# Nanobody variants against a Bacillota helix-turn-helix protein

The target was a helix-turn-helix domain-containing protein from Bacillota: MNKDYMYFYTKVSGANISPTARSVYRALLQYANRKTWSCFPSVNTLSRDTGLSSRTIRRSLQVLEKEELILRIHRTRENNGNTSNMYFLN

Starting nanobody (VHH), numbered sequentially along the chain: EVQLVESGGGVVQPGGSLRLSCAASGFTVSDYFLFWYRQAAGIERELIASIDDDDDTEYVDSVKGRFTISRDNSENTMYLQMNSLRAEDTGLYYCAAVVRERSGIREYWGQGTLVTVSS

Co-folded model of the target and the binder:
């Protein structure tokens, strides 16, 4: 079975995660490269797209990582915070 | 089996240059994201450069313009060209790869190669 957009989109329908975490996964999927299934939207971008607070976005990303639905690579560090992480959809 | 082996580390004077190599086996370097990390004594390992399967590169600000990540698909090897080296570049340098396997996505690491920039 090819791992395509619909594979990732439907995969989280059966995952044991909240609807909130599911929507964050699908928001990441909107930015994913169709060859590597990787992306780097900022927390602010995810917050804007989902309507969820930055705190909720960060918590959801932690849940997705714990459930091995994403792999997170910490990409850059600035004074007083990070820019964006790189995410690989699993 | 996936393996990554770094080489090319050594002692160099400030302002000098060094090229690190990361030889890969068990996967094709052209197909995946490849990374260089560094770790100075007493500090967490930090991502400093990445290259994707389309040769798009990213760097942290502290190395931009001085370091160049690249790969040679015929040698199945990734490189880090380090120019204008500074004392703060001293550390253990690791290559890493994110590989999508049948069982899931995996991150693989080399053992590291030491770079010392001494005045």
């Amino acid at each position: 079975m090819n791992k395509d957009y619909m594979y990732f989109y439907t995969k989280v329908s059966g995952a044991n995660i909240s609807p909130t975490a599911r929507s964050v996964y699908r928001a990441l999927l909107q930015y994913a490269n169709r060859k590597t299934w990787s992306c780097f939207p900022s927390v602010n971008t995810l917050s804007r797209d989902t309507g969820l607070s930055s705190r909720t976005i960060r918590r959801s990303l932690q849940v997705l990582e714990k459930e091995e639905l994403i792999l997170r690579i910490h990409r850059t560090r600035e004074n007083n915070g990070n820019t964006s992480n790189m995410y690989f959809l699993n | 089996e996936v393996q990554l082996v770094e080489s090319g580390g050594g002692v160099v004077q400030p302002g000098g240059s060094l090229r690190l190599s990361c030889a890969a086996s068990g996967f094709t370097v052209s197909d995946y994201f490849l990374f260089w990390y560094r770790q100075a004594a007493g500090i967490e390992r930090e991502l400093i450069a990445s290259i994707d399967d389309d040769d798009d590169t990213e760097y942290v600000d502290s190395v931009k313009g001085r370091f160049t990540i690249s790969r040679d698909n015929s040698e199945n090897t990734m490189y880090l060209q380090m120019n204008s080296l500074r004392a703060e570049d001293t550390g253990l340098y690791y290559c890493a790869a994110v590989v999508r396997e049948r069982s899931g996505i995996r991150e693989y690491w080399g053992q590291g190669t030491l770079v010392t920039v001494s005045s």

All structures and binding effects described here were predicted by computation, and none was measured experimentally.

## Step 1: G104->E

The binder's G104, in CDR3, only grazed target N90 before it was changed to glutamate. The calculation disfavored the substitution, and the starting design remained the reference. No reliable binding pose emerged. So slight a contact hardly explains the result, though the loop may have needed glycine's backbone freedom.

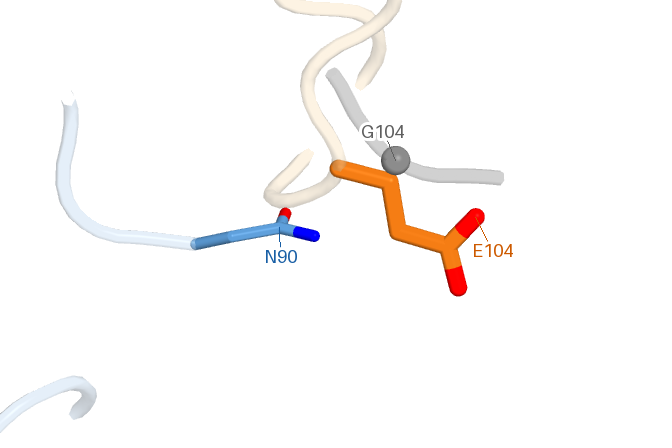
G104->E beside target N90, with the old side chain in gray, the new one in orange and target residues in blue. In every panel, a dashed line is a polar contact in that particular model; the text goes by what most predictions agree on, which may be fewer bonds.

## Step 2: F33->T

In CDR1, threonine replaced F33, whose ring rested against target T36, S38, M86 and F88. This was predicted to be severely damaging. The variant could not be placed with confidence, probably because a short, partly polar side chain could not cover the same surface.

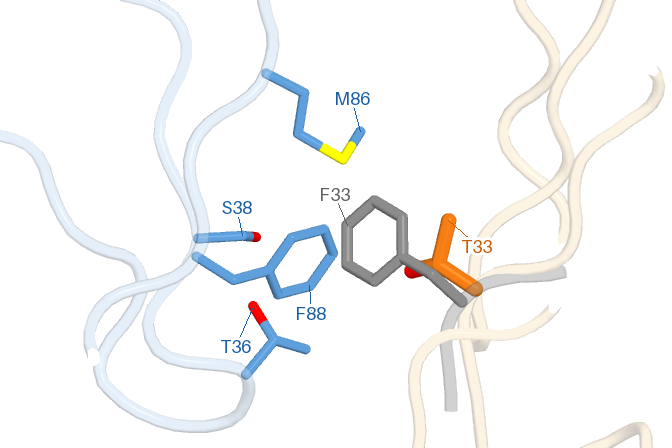
F33->T with target T36, S38, M86 and F88.

## Step 3: F33->A

The same binder ring, lying across target T36, S38, M86 and F88, was next exchanged for alanine's methyl group. The calculation strongly disfavored this, and the pose was uncertain. Since alanine brought no hydroxyl, lost ring packing seemed a better explanation for both results than added polarity.

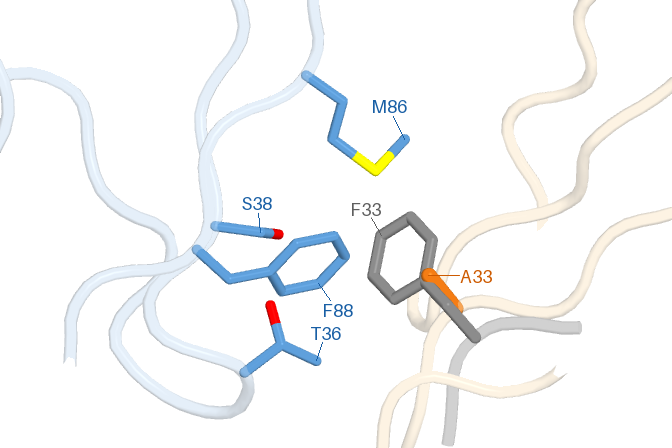
F33->A among target T36, S38, M86 and F88.

## Step 4: R100->F and I105->Y

Two CDR3 residues became aromatic together. R100 had hydrogen-bonded to the target backbone at T36 and L89, while I105 lay against target L71, F88 and N90 and made a backbone hydrogen bond to N90. The pair was predicted to be very damaging, and no dependable complex was obtained. Lost hydrogen bonds or crowding could have been responsible, but this step could not separate the two substitutions.

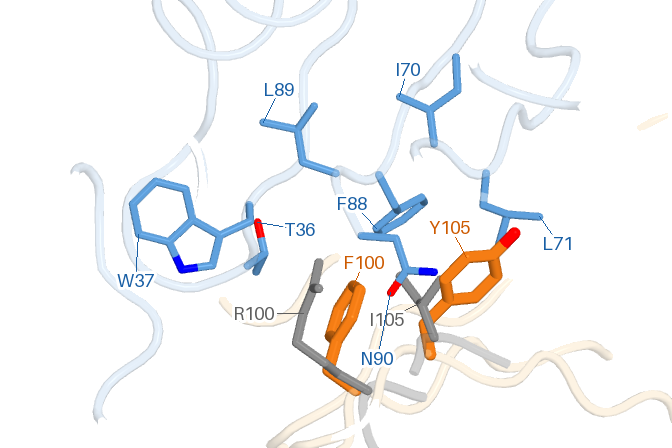
R100->F and I105->Y overlaid on the reference pose, with target T36, W37, I70, L71, F88, L89 and N90.

## Step 5: F35->I

Isoleucine took the place of CDR1 residue F35, which contacted the target's hydrophobic strand residues I73, M86 and F88. The substitution was predicted to be tolerated, ranking about level with the reference, which was retained. I35 reached only I73. Elsewhere, binder E107 gained packing against target I73, and binder F33 lost its contacts with target T36 and S38. A smaller nonpolar side chain apparently sufficed, given some rearrangement.

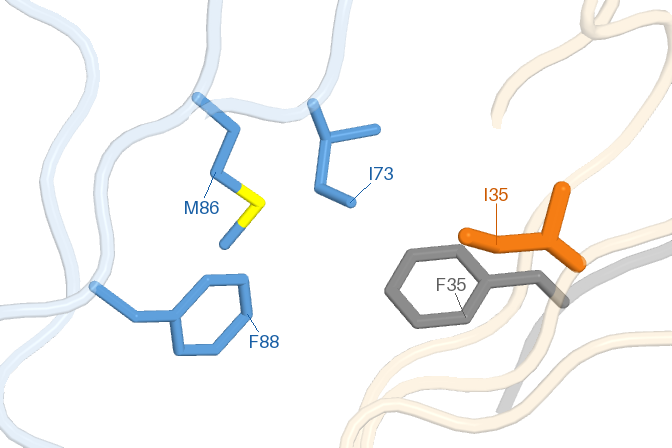
F35->I with target I73, M86 and F88.

## Step 6: F35->Y

Tyrosine added a hydroxyl to the binder's F35 ring, which faced target I73, M86 and F88. The variant was heavily disfavored by the calculation. Its placement was unresolved, but burying a polar group among these nonpolar residues would plausibly cost hydrogen bonds to water without replacing them.

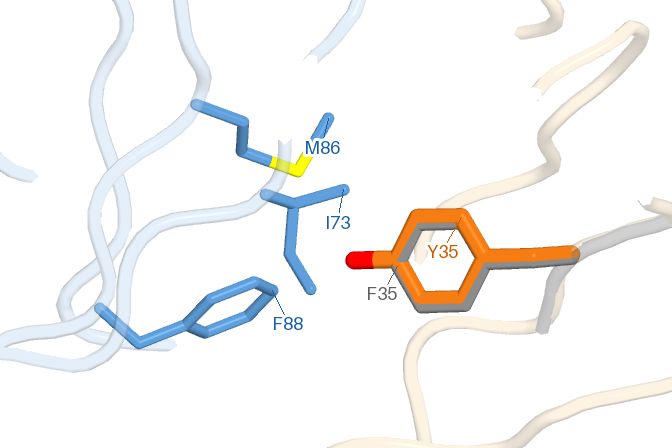
F35->Y superimposed on the reference pose, beside target I73, M86 and F88.

## Step 7: F35->R

Arginine was then tried where binder F35 met target I73, M86 and F88. It was predicted to be highly damaging and gave no trustworthy pose. The likely difficulty was stripping water from a charged group on a patch with no countercharge.

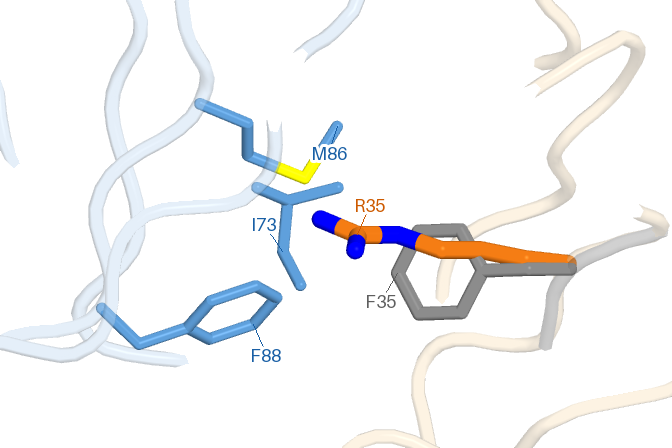
F35->R laid onto the reference pose, with target I73, M86 and F88.

## Step 8: R100->F

This time phenylalanine alone replaced binder R100, the hydrogen-bond partner of the target backbone at T36 and L89. The calculation strongly disfavored it and settled on no clear arrangement. One half of the step 4 pair was thus enough for a large loss, presumably because a phenyl ring cannot donate hydrogen bonds to backbone carbonyls.

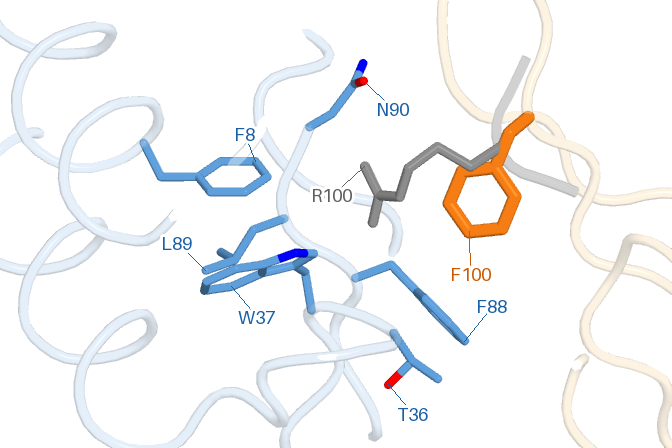
R100->F with target F8, T36, W37, F88, L89 and N90.

## Step 9: F35->W

Binder F35, seated against target I73, M86 and F88, was enlarged to tryptophan. This was predicted to be damaging, though less so than tyrosine or arginine. The binding geometry remained doubtful. Indole may have kept some hydrophobic appeal while being too bulky for the space.

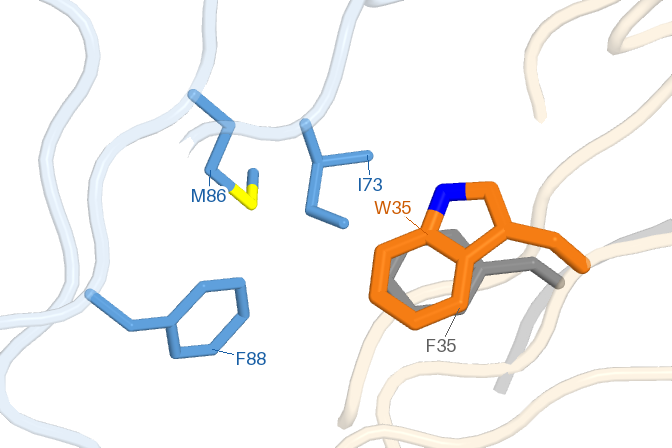
F35->W near target I73, M86 and F88.

## Step 10: D53->K

In CDR2, D53 leaned on target K35 and formed a salt bridge with it, and lysine reversed that charge. The reversal was sharply disfavored by the calculation. There was no convincing pose to inspect, but repulsion between neighboring lysines was a reasonable suspect.

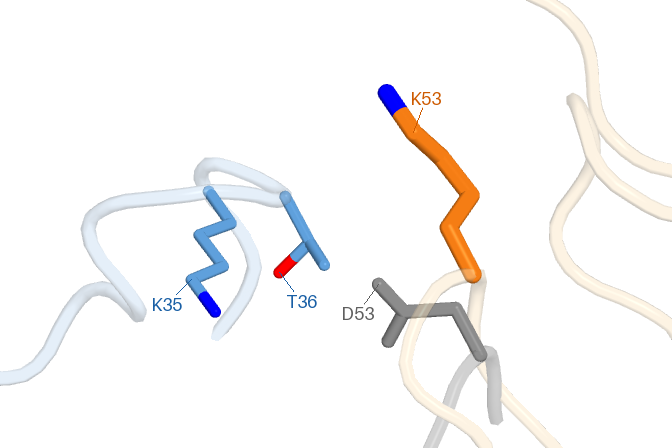
D53->K with target K35 and T36.

## Step 11: R100->L

Leucine put an aliphatic side chain where binder R100 had bonded to the backbone of target T36 and L89. The change was predicted to be severely damaging, leaving the complex ill defined. Like phenylalanine, leucine has no side-chain donors, suggesting that hydrophobic bulk could not stand in for arginine's polar tip.

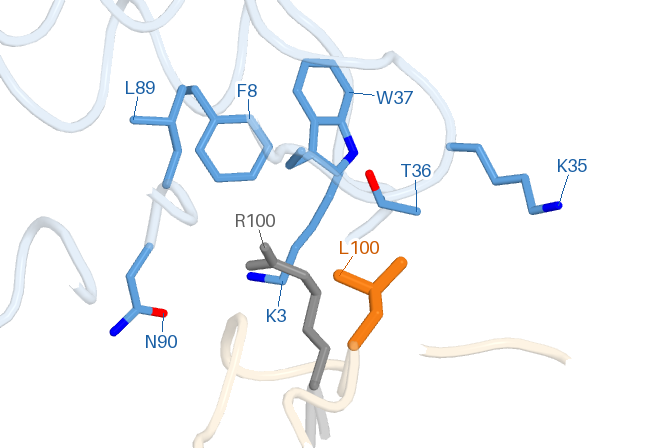
R100->L among target K3, F8, K35, T36, W37, L89 and N90.

## Step 12: I105->V

CDR3 residue I105, which contacted target L71, F88 and N90, was shortened by one carbon to valine. The calculation favored this variant, and it became the reference. V105 kept the same packing partners and the backbone hydrogen bond to N90. The contacts therefore did not explain the gain, although the smaller branched side chain may have fitted with less strain.

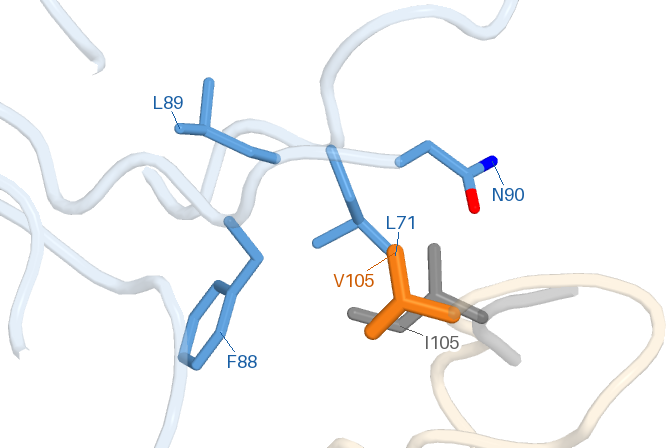
I105->V with target L71, F88, L89 and N90.

## Step 13: E107->Y

With V105 in place, tyrosine replaced CDR3 residue E107, which only brushed target L71 and I73. The substitution was predicted to be damaging and was not kept. Y107 did pack against both residues, so added contact was no guarantee of improvement. Its large, rigid ring may have been awkward to accommodate.

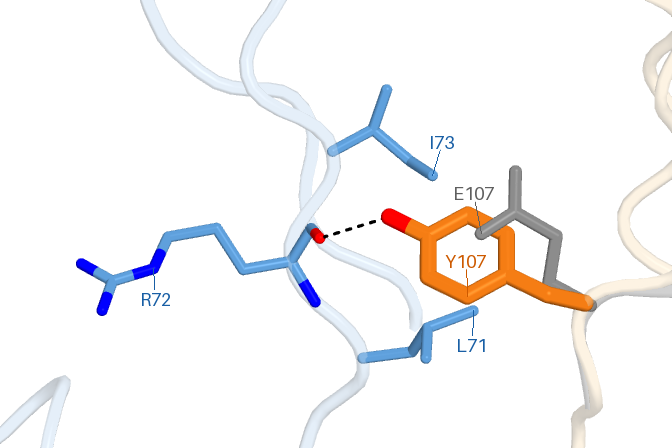
E107->Y beside target L71, R72 and I73.

## Step 14: V105->S

Serine replaced binder V105, which nestled against target L71, F88 and N90 and hydrogen-bonded to N90 through its backbone. The calculation strongly disfavored the change and could not position the binder reliably. Serine could in principle make the same backbone bond, which pointed to lost nonpolar packing as the cause.

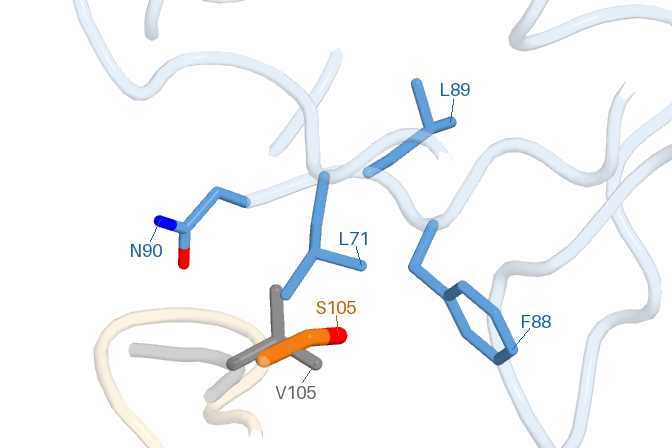
V105->S overlaid on the reference pose, with target L71, F88, L89 and N90.

## Step 15: Y59->W and R100->G

Tryptophan replaced Y59, a CDR2 residue without steady target contact, and glycine replaced binder R100, which bonded to the backbone of target T36 and L89 and in this reference also touched target W37. Together they were predicted to be very damaging, with no credible pose. Removal of the arginine fitted the earlier losses at that position, but neither substitution was tested alone.

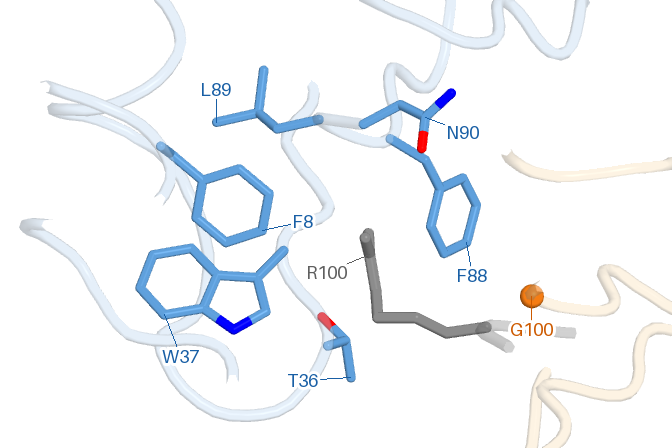
R100->G with target F8, T36, W37, F88, L89 and N90.

## Step 16: F33->I and S50->G

Binder F33, covering target T36, S38, M86 and F88, became isoleucine, while S50 in CDR2, with no persistent target contact, became glycine. This combination was heavily disfavored by the calculation, and its orientation on the target was uncertain. Loss of the flat ring would agree with steps 2 and 3, although the glycine may also have contributed.

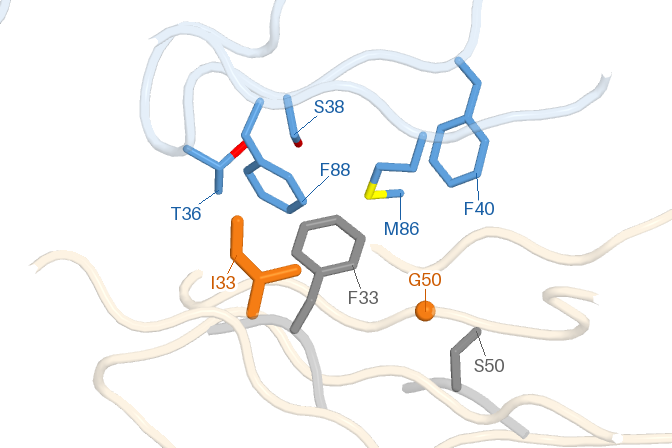
F33->I and S50->G with target T36, S38, F40, M86 and F88.

## Step 17: E107->L

Binder E107, in glancing contact with target L71 and I73, was changed to leucine. The substitution was predicted to be advantageous and joined V105 in the reference. L107 packed against I73. A moderate aliphatic side chain probably suited this nonpolar surface better than either a carboxylate or tyrosine's ring.

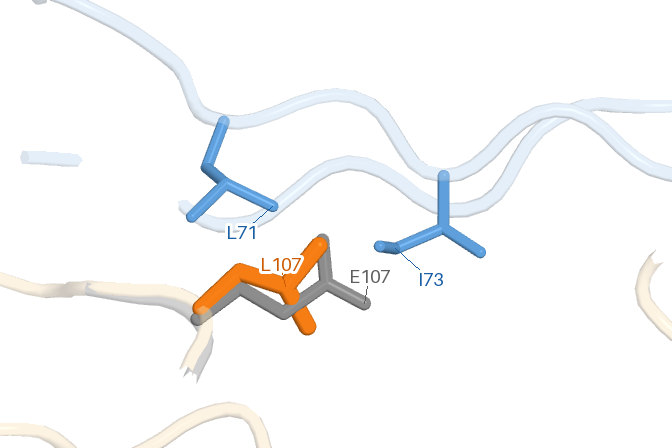
E107->L beside target L71 and I73.

## Step 18: D53->T and D55->G

Two CDR2 aspartates were replaced, D53 by threonine and D55 by glycine. D53 had formed a salt bridge with target K35 and rested on target T36, whereas D55 had no lasting target contact. The calculation favored the pair, and both were kept. T53 only skimmed T36, the salt bridge was gone, and G55 made no steady contact, so the contacts did not account for the gain. Reduced charge crowding in this acidic loop, or an easier turn, might have helped, but neither substitution could be credited alone.

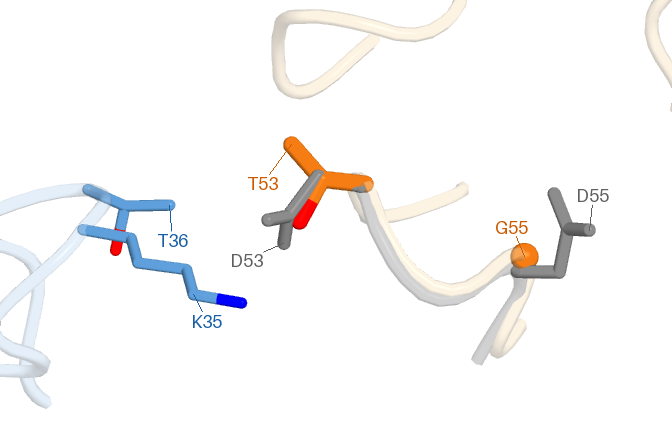
D53->T and D55->G with target K35 and T36.

## What the predictions favored

The best design carried D53->T, D55->G, I105->V and E107->L: EVQLVESGGGVVQPGGSLRLSCAASGFTVSDYFLFWYRQAAGIERELIASIDTDGDTEYVDSVKGRFTISRDNSENTMYLQMNSLRAEDTGLYYCAAVVRERSGVRLYWGQGTLVTVSS

It ranked far above the start, and its interface was predicted with moderate confidence.

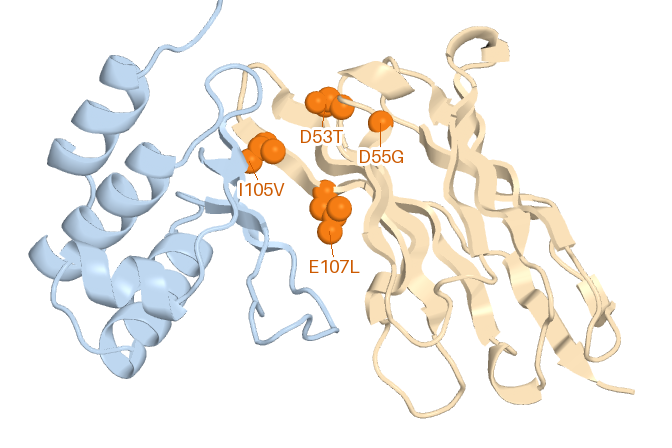
The whole final complex, with the target in pale blue, the binder in pale orange and side chains that differ from the start as orange spheres.

The predictions favored closely fitted nonpolar side chains over the target's strand residues L71, I73, M86 and F88. On the binder, that meant phenylalanine at 33, phenylalanine or isoleucine at 35, valine at 105 and leucine at 107. Arginine was preferred at 100, apparently for its hydrogen bonds to the backbone of target T36 and L89, and CDR2 fared better with T53 and G55 together. In the final model, binder V98 also packed against target I73 and F88, while binder L47 and E58 met target R75 through packing and a salt bridge, respectively, but these positions were never varied.

The predictions argued against shrinking binder F33, putting polar, charged or oversized groups at 35, making position 100 hydrophobic, or placing lysine at 53 beside target K35. Glutamate at binder position 104, serine at 105 and tyrosine at 107 were likewise disfavored.